# Side-chain replacements in a minibinder against a bacterial CinA family protein

Target, a bacterial CinA family protein: MMETCKERLVAILQEKGCHVSTAESCTGGMVAAAIVDVSGASDIFEEGYITYSNRVKEKLLGVSPETIEAHTVVSAEVAEEMALGAWRATGSELTISVTGCAGPGDSADGTKAGTVYIGTCFKGKAKARGFAFGGGRMEVREQSVQEALKFALERIEGGE

Starting minibinder: RELTEEEEEEIYYALRRQIKRYLRKQGINPREWFKENFGDLEPKELLEKYKKFLKENGVKAKLQ

Predicted complex (target, then binder):
């Protein structure tokens, strides 16, 4: 590969004059870290959120308690609300969210280990993707980072 | 000359980030403030309102 996904994401954000922010749960800041690995990331990345509890997702990102009740915290709906909340809070054109169960055990609400939803919000339009990753806790988190960066890149390359 | 839609959007997000930073210095949650004061309206409708807000609060707008 001549250029990694994170390198391409930072380059296109710089080219377009856009900012990115993150709203992470199970990845614990690893998406933000992957972005800042790239030289020049300070041009386009100012802040990210680590919202590791339902209460903090509600307080900082405005995720609806009703949405969590209806769909569980690991869901497309919560991933979208996390990304929208970050978009409102940060003024970034692009935001990335991750909510999932990394394992090794299933979550108390019955969500199976390896289940992850990744959200993006681009210029106010939120989308989500669901995944069932294999491997242990760290492998689930690493796969989440890679898919989050790919999804984000597709949004800004596609303009939607 | 007239700005392109892309140029207007770039200015809008730059102003939004400036307002966010100001609000945080004042101890105000930007996510709640934007939702309550301007909603999720389109950039064209809010650009002049954002400039006015910054001026009224003594913040020099950075438009580049």
């Amino acid at each position: 590969m001549m250029e990694t996904c994170k390198e391409r994401l930072v380059a296109i954000l710089q080219e377009k004059g856009c900012h990115v922010s993150t709203a992470e749960s199970c990845t614990g800041g690893m998406v933000a870290a992957a972005i800042v690995d790239v030289s020049g990331a300070s041009d386009i990345f100012e802040e990210g959120y680590i919202t590791y509890s339902n209460r903090v997702k509600e307080k900082l990102l405005g995720v609806s308690p009703e949405t969590i009740e209806a769909h569980t915290v690991v869901s497309a709906e919560v991933a979208e609300e996390m990304a929208l909340g970050a978009w409102r809070a940060t003024g970034s054109e692009l935001t990335i969210s991750v909510t999932g169960c990394a394992g090794p055990g299933d979550s108390a609400d019955g969500t199976k280990a390896g289940t992850v939803y990744i959200g993006t919000c681009f210029k106010g339009k939120a989308k989500a993707r669901g995944f069932a990753f294999g491997g242990g806790r760290m492998e689930v988190r690493e796969q989440s980072v890679q898919e989050a960066l790919k999804f984000a890149l597709e949004r800004i390359e596609g303009g939607e | 000359r007239e700005l392109t839609e892309e140029e207007e959007e770039e200015i809008y997000y730059a102003l939004r980030r400036q307002i966010k930073r100001y609000l945080r210095k004042q101890g105000i949650n930007p996510r709640e403030w934007f939702k309550e004061n301007f909603g999720d309206l389109e950039p064209k409708e809010l650009l002049e309102k954002y400039k006015k807000f910054l001026k009224e609060n003594g913040v020099k707008a950075k438009l580049q």

All structures and binding changes described here are predictions from a computational model, and none comes from an experiment.

## Variant 1: K35->L

Replacing K35, in the binder's second helix, with leucine is expected to enhance affinity. The lysine sits close to target R88, which puts like charges side by side, whereas the leucine rests against that arginine. The gain probably reflects both the relief of repulsion and the new packing, since arginine has a hydrocarbon stem that can accept a nonpolar neighbour. This variant becomes the parent sequence, the design on which further replacements are made and against which they are judged.

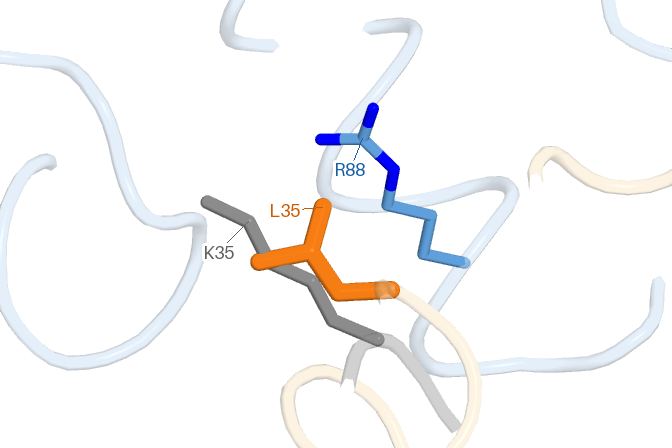
K35->L beside target R88, with the old side chain in gray, the new one in orange and the target residue in blue. The close-ups each come from a single predicted structure, whose polar contacts are dashed; the description keeps to bonds found in a majority of the models.

## Variant 2: F38->E

With F38->E, also in the second helix, predicted affinity rises. The phenylalanine has no lasting contact with the target, and the glutamate only grazes target W87. Elsewhere, binder R16 loses its hydrogen bond to the backbone of target R88. These changes do not readily explain the gain, although a charged side chain may suit the edge of the interface better than a nonpolar ring. E38 joins L35 in the parent sequence.

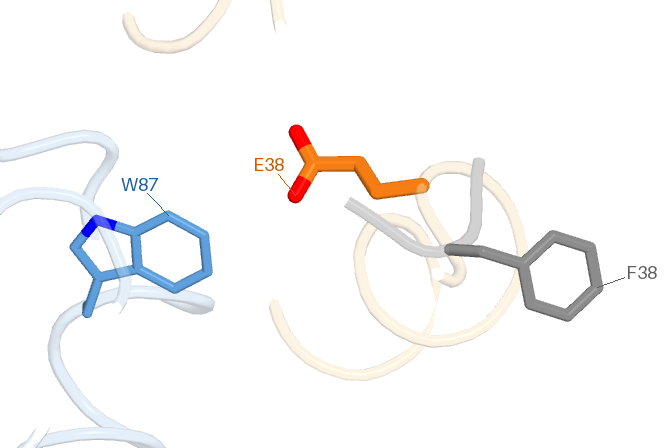
F38->E near target W87, with the old binder superimposed on the new pose.

## Variant 3: R31->Y

R31->Y brings a large predicted loss. From the second helix, the arginine donates hydrogen bonds to the backbone of target K59 and L60 and lies against target L61, G62, G85, R88 and A89. With tyrosine there, the binder cannot be placed reliably on the target. A rigid ring with a single hydroxyl is presumably a poor substitute for a flexible chain whose tip can engage neighbouring backbone carbonyls. The parent sequence keeps R31.

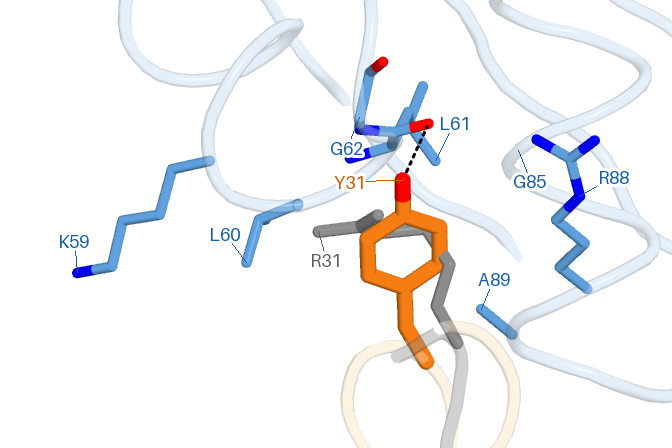
R31->Y among target K59, L60, L61, G62, G85, R88 and A89.

## Variant 4: Y13->L

Predicted binding is sharply reduced by Y13->L, in the binder's first helix. The tyrosine forms a hydrogen bond with target W87 and fits against target W87, S92, E93 and K123. The leucine variant yields no dependable model of the complex, so its contacts are unknown. Leucine is hydrophobic but has neither a flat ring nor a hydroxyl, which suggests that nonpolar character alone is insufficient here. Y13 stays.

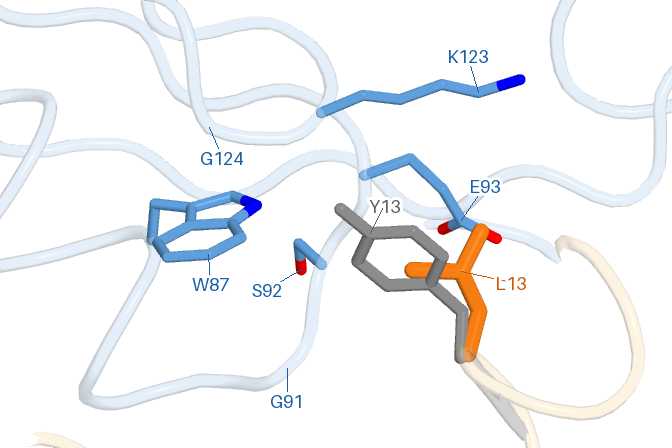
Y13->L with target W87, S92, E93 and K123, the variant overlaid on the parent's pose.

## Variant 5: R24->Y

The R24->Y variant comes out far behind in the prediction. In the parent sequence, this first-helix arginine forms a salt bridge with target E47 and hydrogen bonds with target Y49 and the backbone of target A89. How the tyrosine variant would sit on the target is uncertain. Tyrosine can form hydrogen bonds, but it offers a glutamate no positive charge, so it probably cannot sustain this polar network. R24 is retained.

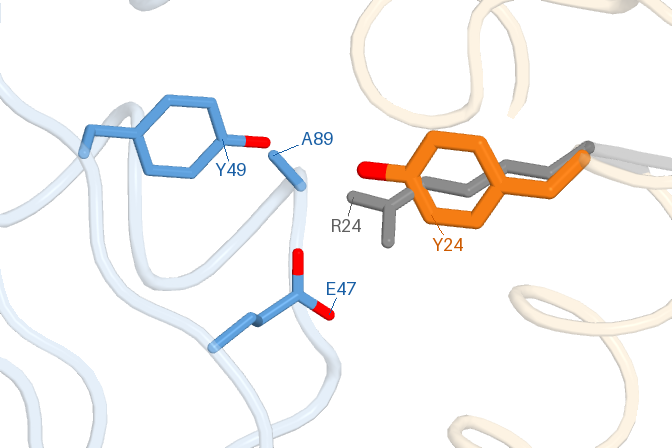
R24->Y with target E47, Y49 and A89, the variant placed in the parent's pose.

## Variant 6: E8->I

E8->I gives a predicted gain. Position 8 lies early in the binder's first helix, and neither side chain makes a persistent contact with the target, so the contacts do not account for the result. One possibility is an effect within the binder: E8 belongs to a run of glutamates, and removing a charge could ease repulsion along the helix. The parent sequence now carries I8, L35 and E38.

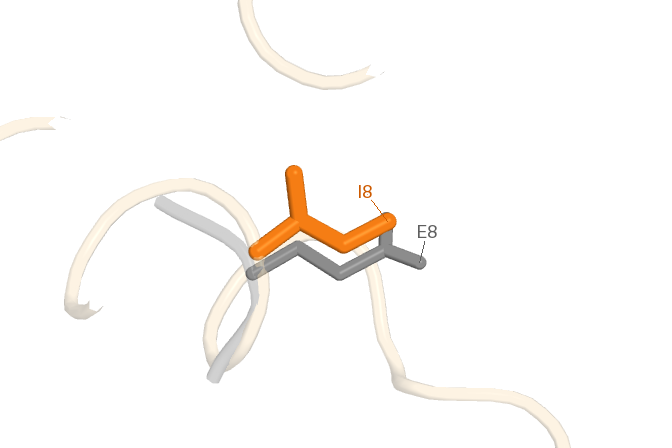
E8->I, with no target residue near enough to be drawn.

## Variant 7: R21->K

Predicted binding is essentially unchanged by R21->K. The arginine, in the first helix, forms a salt bridge with target E46, while the lysine keeps the charge but finds no regular partner on the target. This bridge therefore seems to contribute little, perhaps because binder K20 also pairs with target E46. A contact can appear in a model without being important to the outcome. With nothing gained, the parent sequence keeps R21.

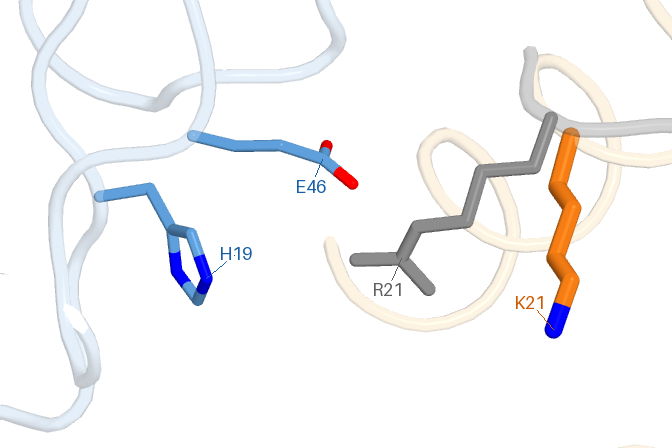
R21->K near target H19 and E46.

## Variant 8: Y12->I

Predicted affinity falls steeply with Y12->I. This first-helix tyrosine has no consistent contact with the target, yet the isoleucine variant has no trustworthy bound arrangement. The contacts leave the loss unexplained. The ring may support the binder's own fold, or the beta-branched isoleucine may disturb the helix next to binder Y13. The replacement is not carried forward.

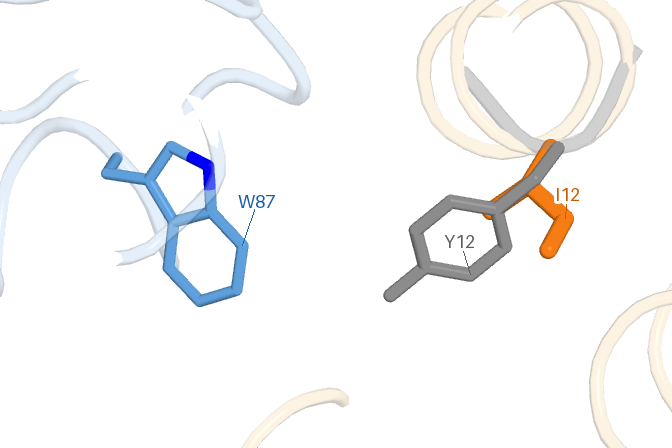
Y12->I near target W87, the variant superimposed on the parent's pose.

## Variant 9: R17->L

R17->L is expected to reduce affinity greatly. The arginine, one helical turn beyond binder Y13, lies against target H19 and G91, donates a hydrogen bond to the backbone of that glycine and forms a salt bridge with target E93. The prediction settles on no clear placement for the leucine variant. Leucine could supply some packing but neither polar interaction, a likely reason for the loss. R17 remains in place.

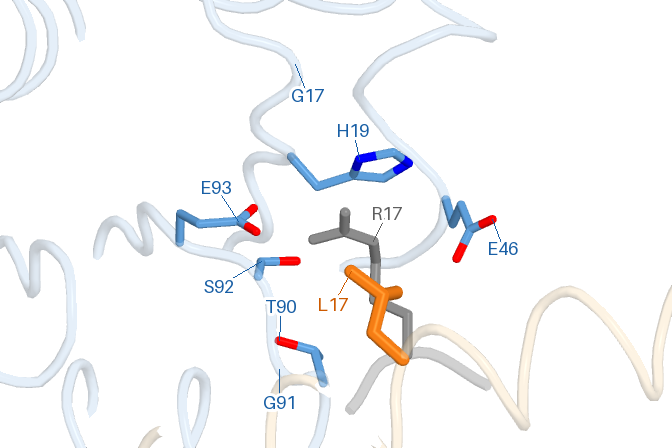
R17->L with target H19, G91, E93 and their neighbours.

## Variant 10: E38->D

E38->D comes out about level with the parent sequence in the prediction. The shorter aspartate gives up the glutamate's faint contact with target W87. Binder R16 also shifts: it regains its hydrogen bond to the backbone of target R88, while losing one to the backbone of target W87 and its packing against target W87 and G91. Either acidic residue appears acceptable at position 38, and R16 seems able to change partners at little net cost. E38 is kept.

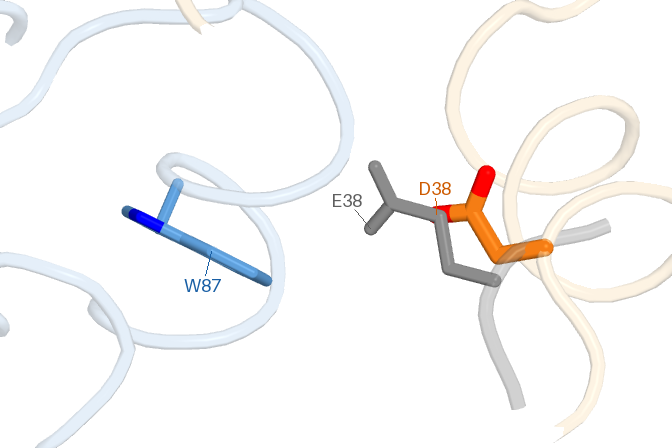
E38->D near target W87.

## Variant 11: R31->Y

R31->Y, now made on the parent sequence containing I8, again produces a large predicted loss. The arginine that bonds to the backbone of target K59 and L60 is removed, and once more the modelled complex is too uncertain to show what tyrosine does. The benefit of I8 apparently cannot offset the disruption at this second-helix site. The parent sequence is unchanged.

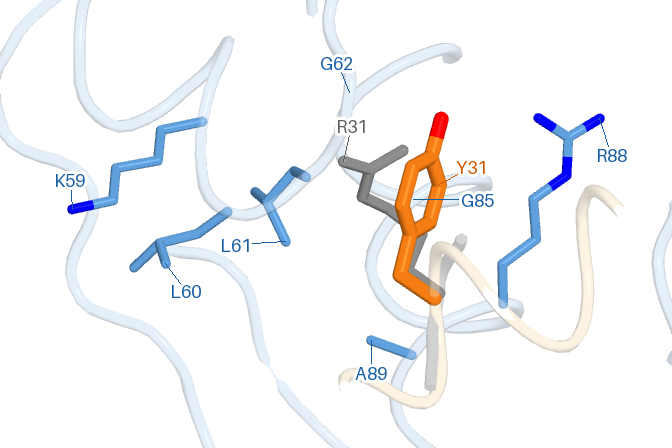
R31->Y alongside target K59 to G62, G85, R88 and A89.

## Variant 12: R17->Q

With R17->Q, predicted binding is greatly reduced. No reliable bound structure emerges. Unlike leucine, glutamine could in principle donate a hydrogen bond to the backbone of target G91, but it is shorter than arginine and cannot form the salt bridge with target E93. Polarity alone thus seems inadequate, pointing to a need for charge, reach or both. R17 stays.

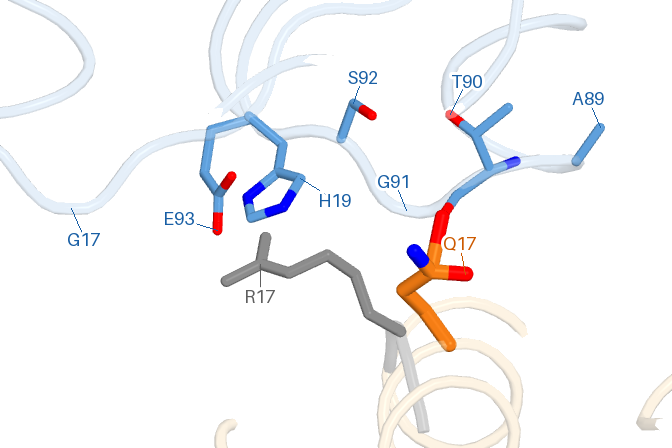
R17->Q with target H19, G91, E93 and surrounding residues.

## Variant 13: Y13->N

The Y13->N variant falls far behind the parent sequence in the prediction. Its position on the target is unresolved. Asparagine can form hydrogen bonds, but it is probably too short to reproduce the tyrosine's bond to target W87 or to cover the surface around target S92, E93 and K123. A small polar group appears no more able than leucine to stand in for the ring, and Y13 is retained.

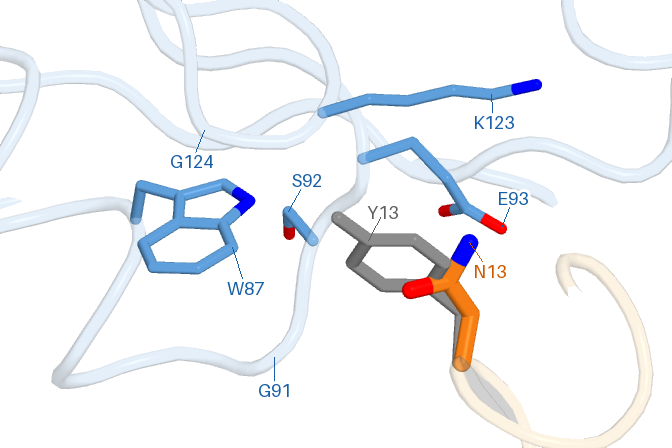
Y13->N with target W87, S92, E93 and K123, the variant aligned to the parent's pose.

## Variant 14: Y13->R

Y13->R is expected to reduce affinity by a wide margin. Arginine offers length and hydrogen-bond donors, and might have paired with target E93, yet no credible docked structure results. It would also bring a positive charge near target K123. Taken with the leucine and asparagine variants, this suggests that the patch beside target W87 favors tyrosine's combination of aromatic ring and hydroxyl, although no variant separates those features. The parent sequence keeps Y13.

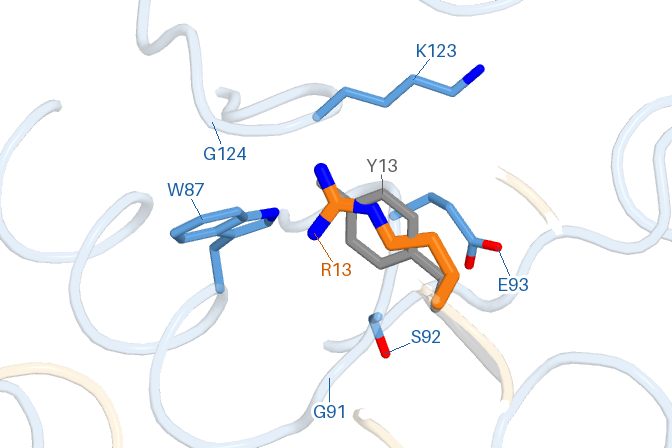
Y13->R beside target W87, S92, E93 and K123, the variant overlaid on the parent's pose.

## Variant 15: R31->M

Predicted affinity falls sharply with R31->M. Methionine is flexible and unbranched, resembling the arginine stem in the site lined by target L61, G85, R88 and A89, but its side chain cannot donate hydrogen bonds to the backbone of target K59 and L60. The variant's binding geometry remains undetermined. Since a slender side chain also fares badly, tyrosine's bulk is unlikely to be the whole explanation at this position. R31 is kept.

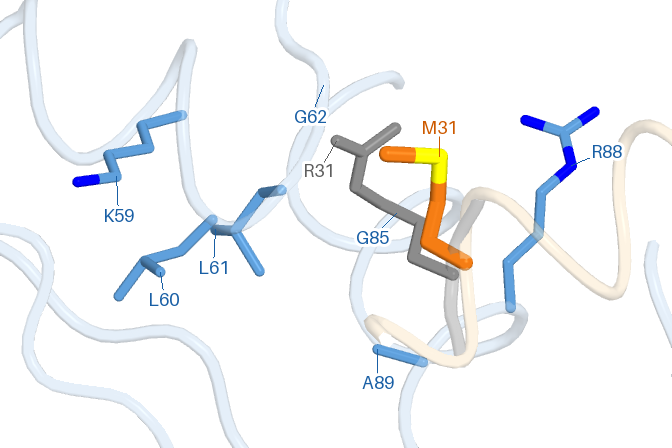
R31->M amid target K59 to G62, G85, R88 and A89.

## Variant 16: R31->V

R31->V results in a large predicted loss. Here the new contacts can be read: valine touches target L61 and A89, and binder P30 also comes to rest against target A89. However, the hydrogen bonds to the backbone of target K59 and L60 disappear, as does this position's packing against target G62, G85 and R88. Binder K20 also loses its hydrogen bond to the backbone of target T90.

Partial nonpolar contact does not seem to compensate. Tyrosine, methionine and valine all lack arginine's guanidinium tip, the simplest inferred cause of their shared outcome. R31 stays in the parent sequence.

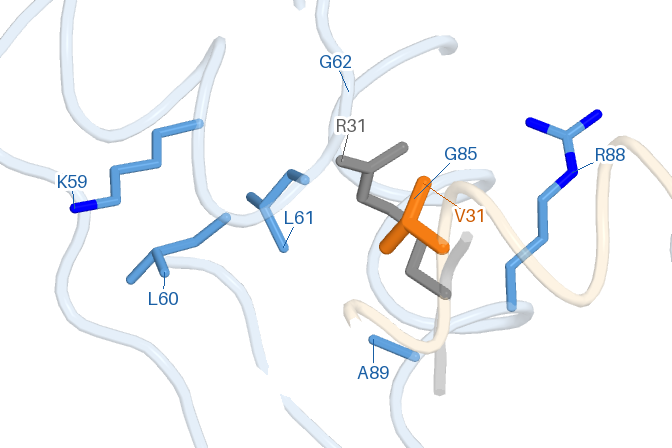
R31->V with target L61 and A89, along with target K59, L60, G62, G85 and R88.

## Variant 17: R17->S

Predicted binding is much reduced by R17->S. The computation gives no firm picture of this complex. Serine is uncharged and probably too small to reach across target H19 and G91 toward target E93. As with leucine and glutamine, the likely problem is the removal of a long, positively charged side chain, so R17 is retained.

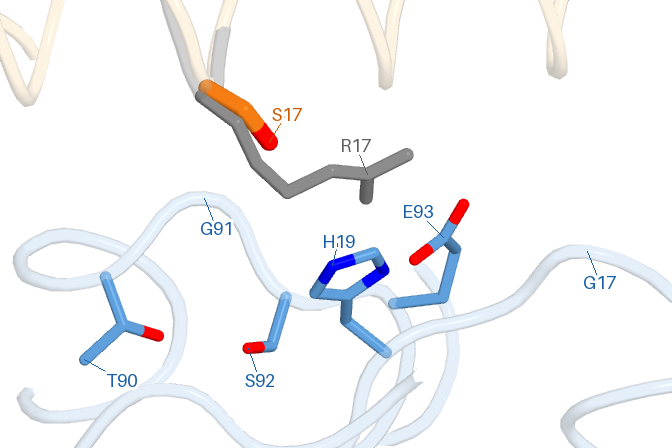
R17->S near target H19, G91 and E93, the variant superimposed on the parent's pose.

## The final design: E8->I + K35->L + F38->E

The best design in the series is variant 6, which combines E8->I + K35->L + F38->E. It comes out far ahead of the starting minibinder in the prediction, and its interface is modelled with confidence.

Final sequence: RELTEEEIEEIYYALRRQIKRYLRKQGINPREWFLENEGDLEPKELLEKYKKFLKENGVKAKLQ

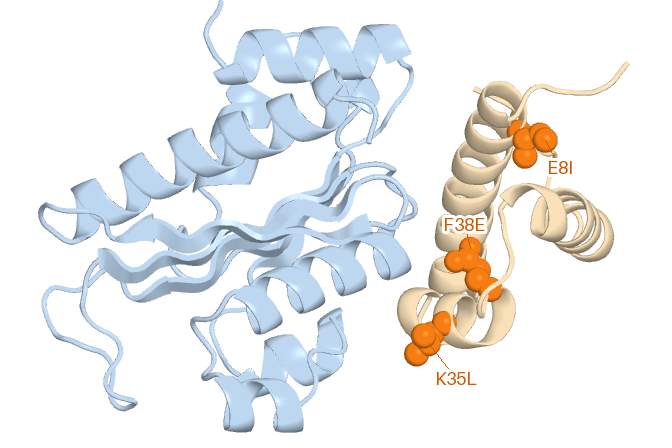
The whole final complex, with the target in pale blue, the binder in pale orange and the replaced side chains I8, L35 and E38 as orange spheres.

## What this target wants from a binder

The predictions favor an interface carried by binder Y13, R17, R24 and R31. Position 13 suits a tyrosine that both packs against and hydrogen-bonds to target W87. Positions 17 and 24 suit arginines that pair with target E93 and E47, respectively, while also bonding to the target's backbone. Position 31 suits an arginine that reaches the backbone of target K59 and L60. Every replacement tried at these positions causes a large predicted loss.

Around them, binder E9 pairs with target K123, binder K20 with target E46 and E47, and binder R16 lies against target W87 and G91, though no variant tests these residues directly. Next to target R88, the predictions prefer leucine to lysine at binder position 35. They also prefer isoleucine to glutamate at position 8 and an acidic residue to phenylalanine at position 38, for reasons the contacts do not reveal. Position 21 accepts arginine or lysine.

The predictions argue against exchanging the central arginines for neutral residues, removing the ring at binder position 13, or placing a positive charge at position 35. They also favor keeping binder Y12, which shows that a residue without a stable target contact is not necessarily free to change.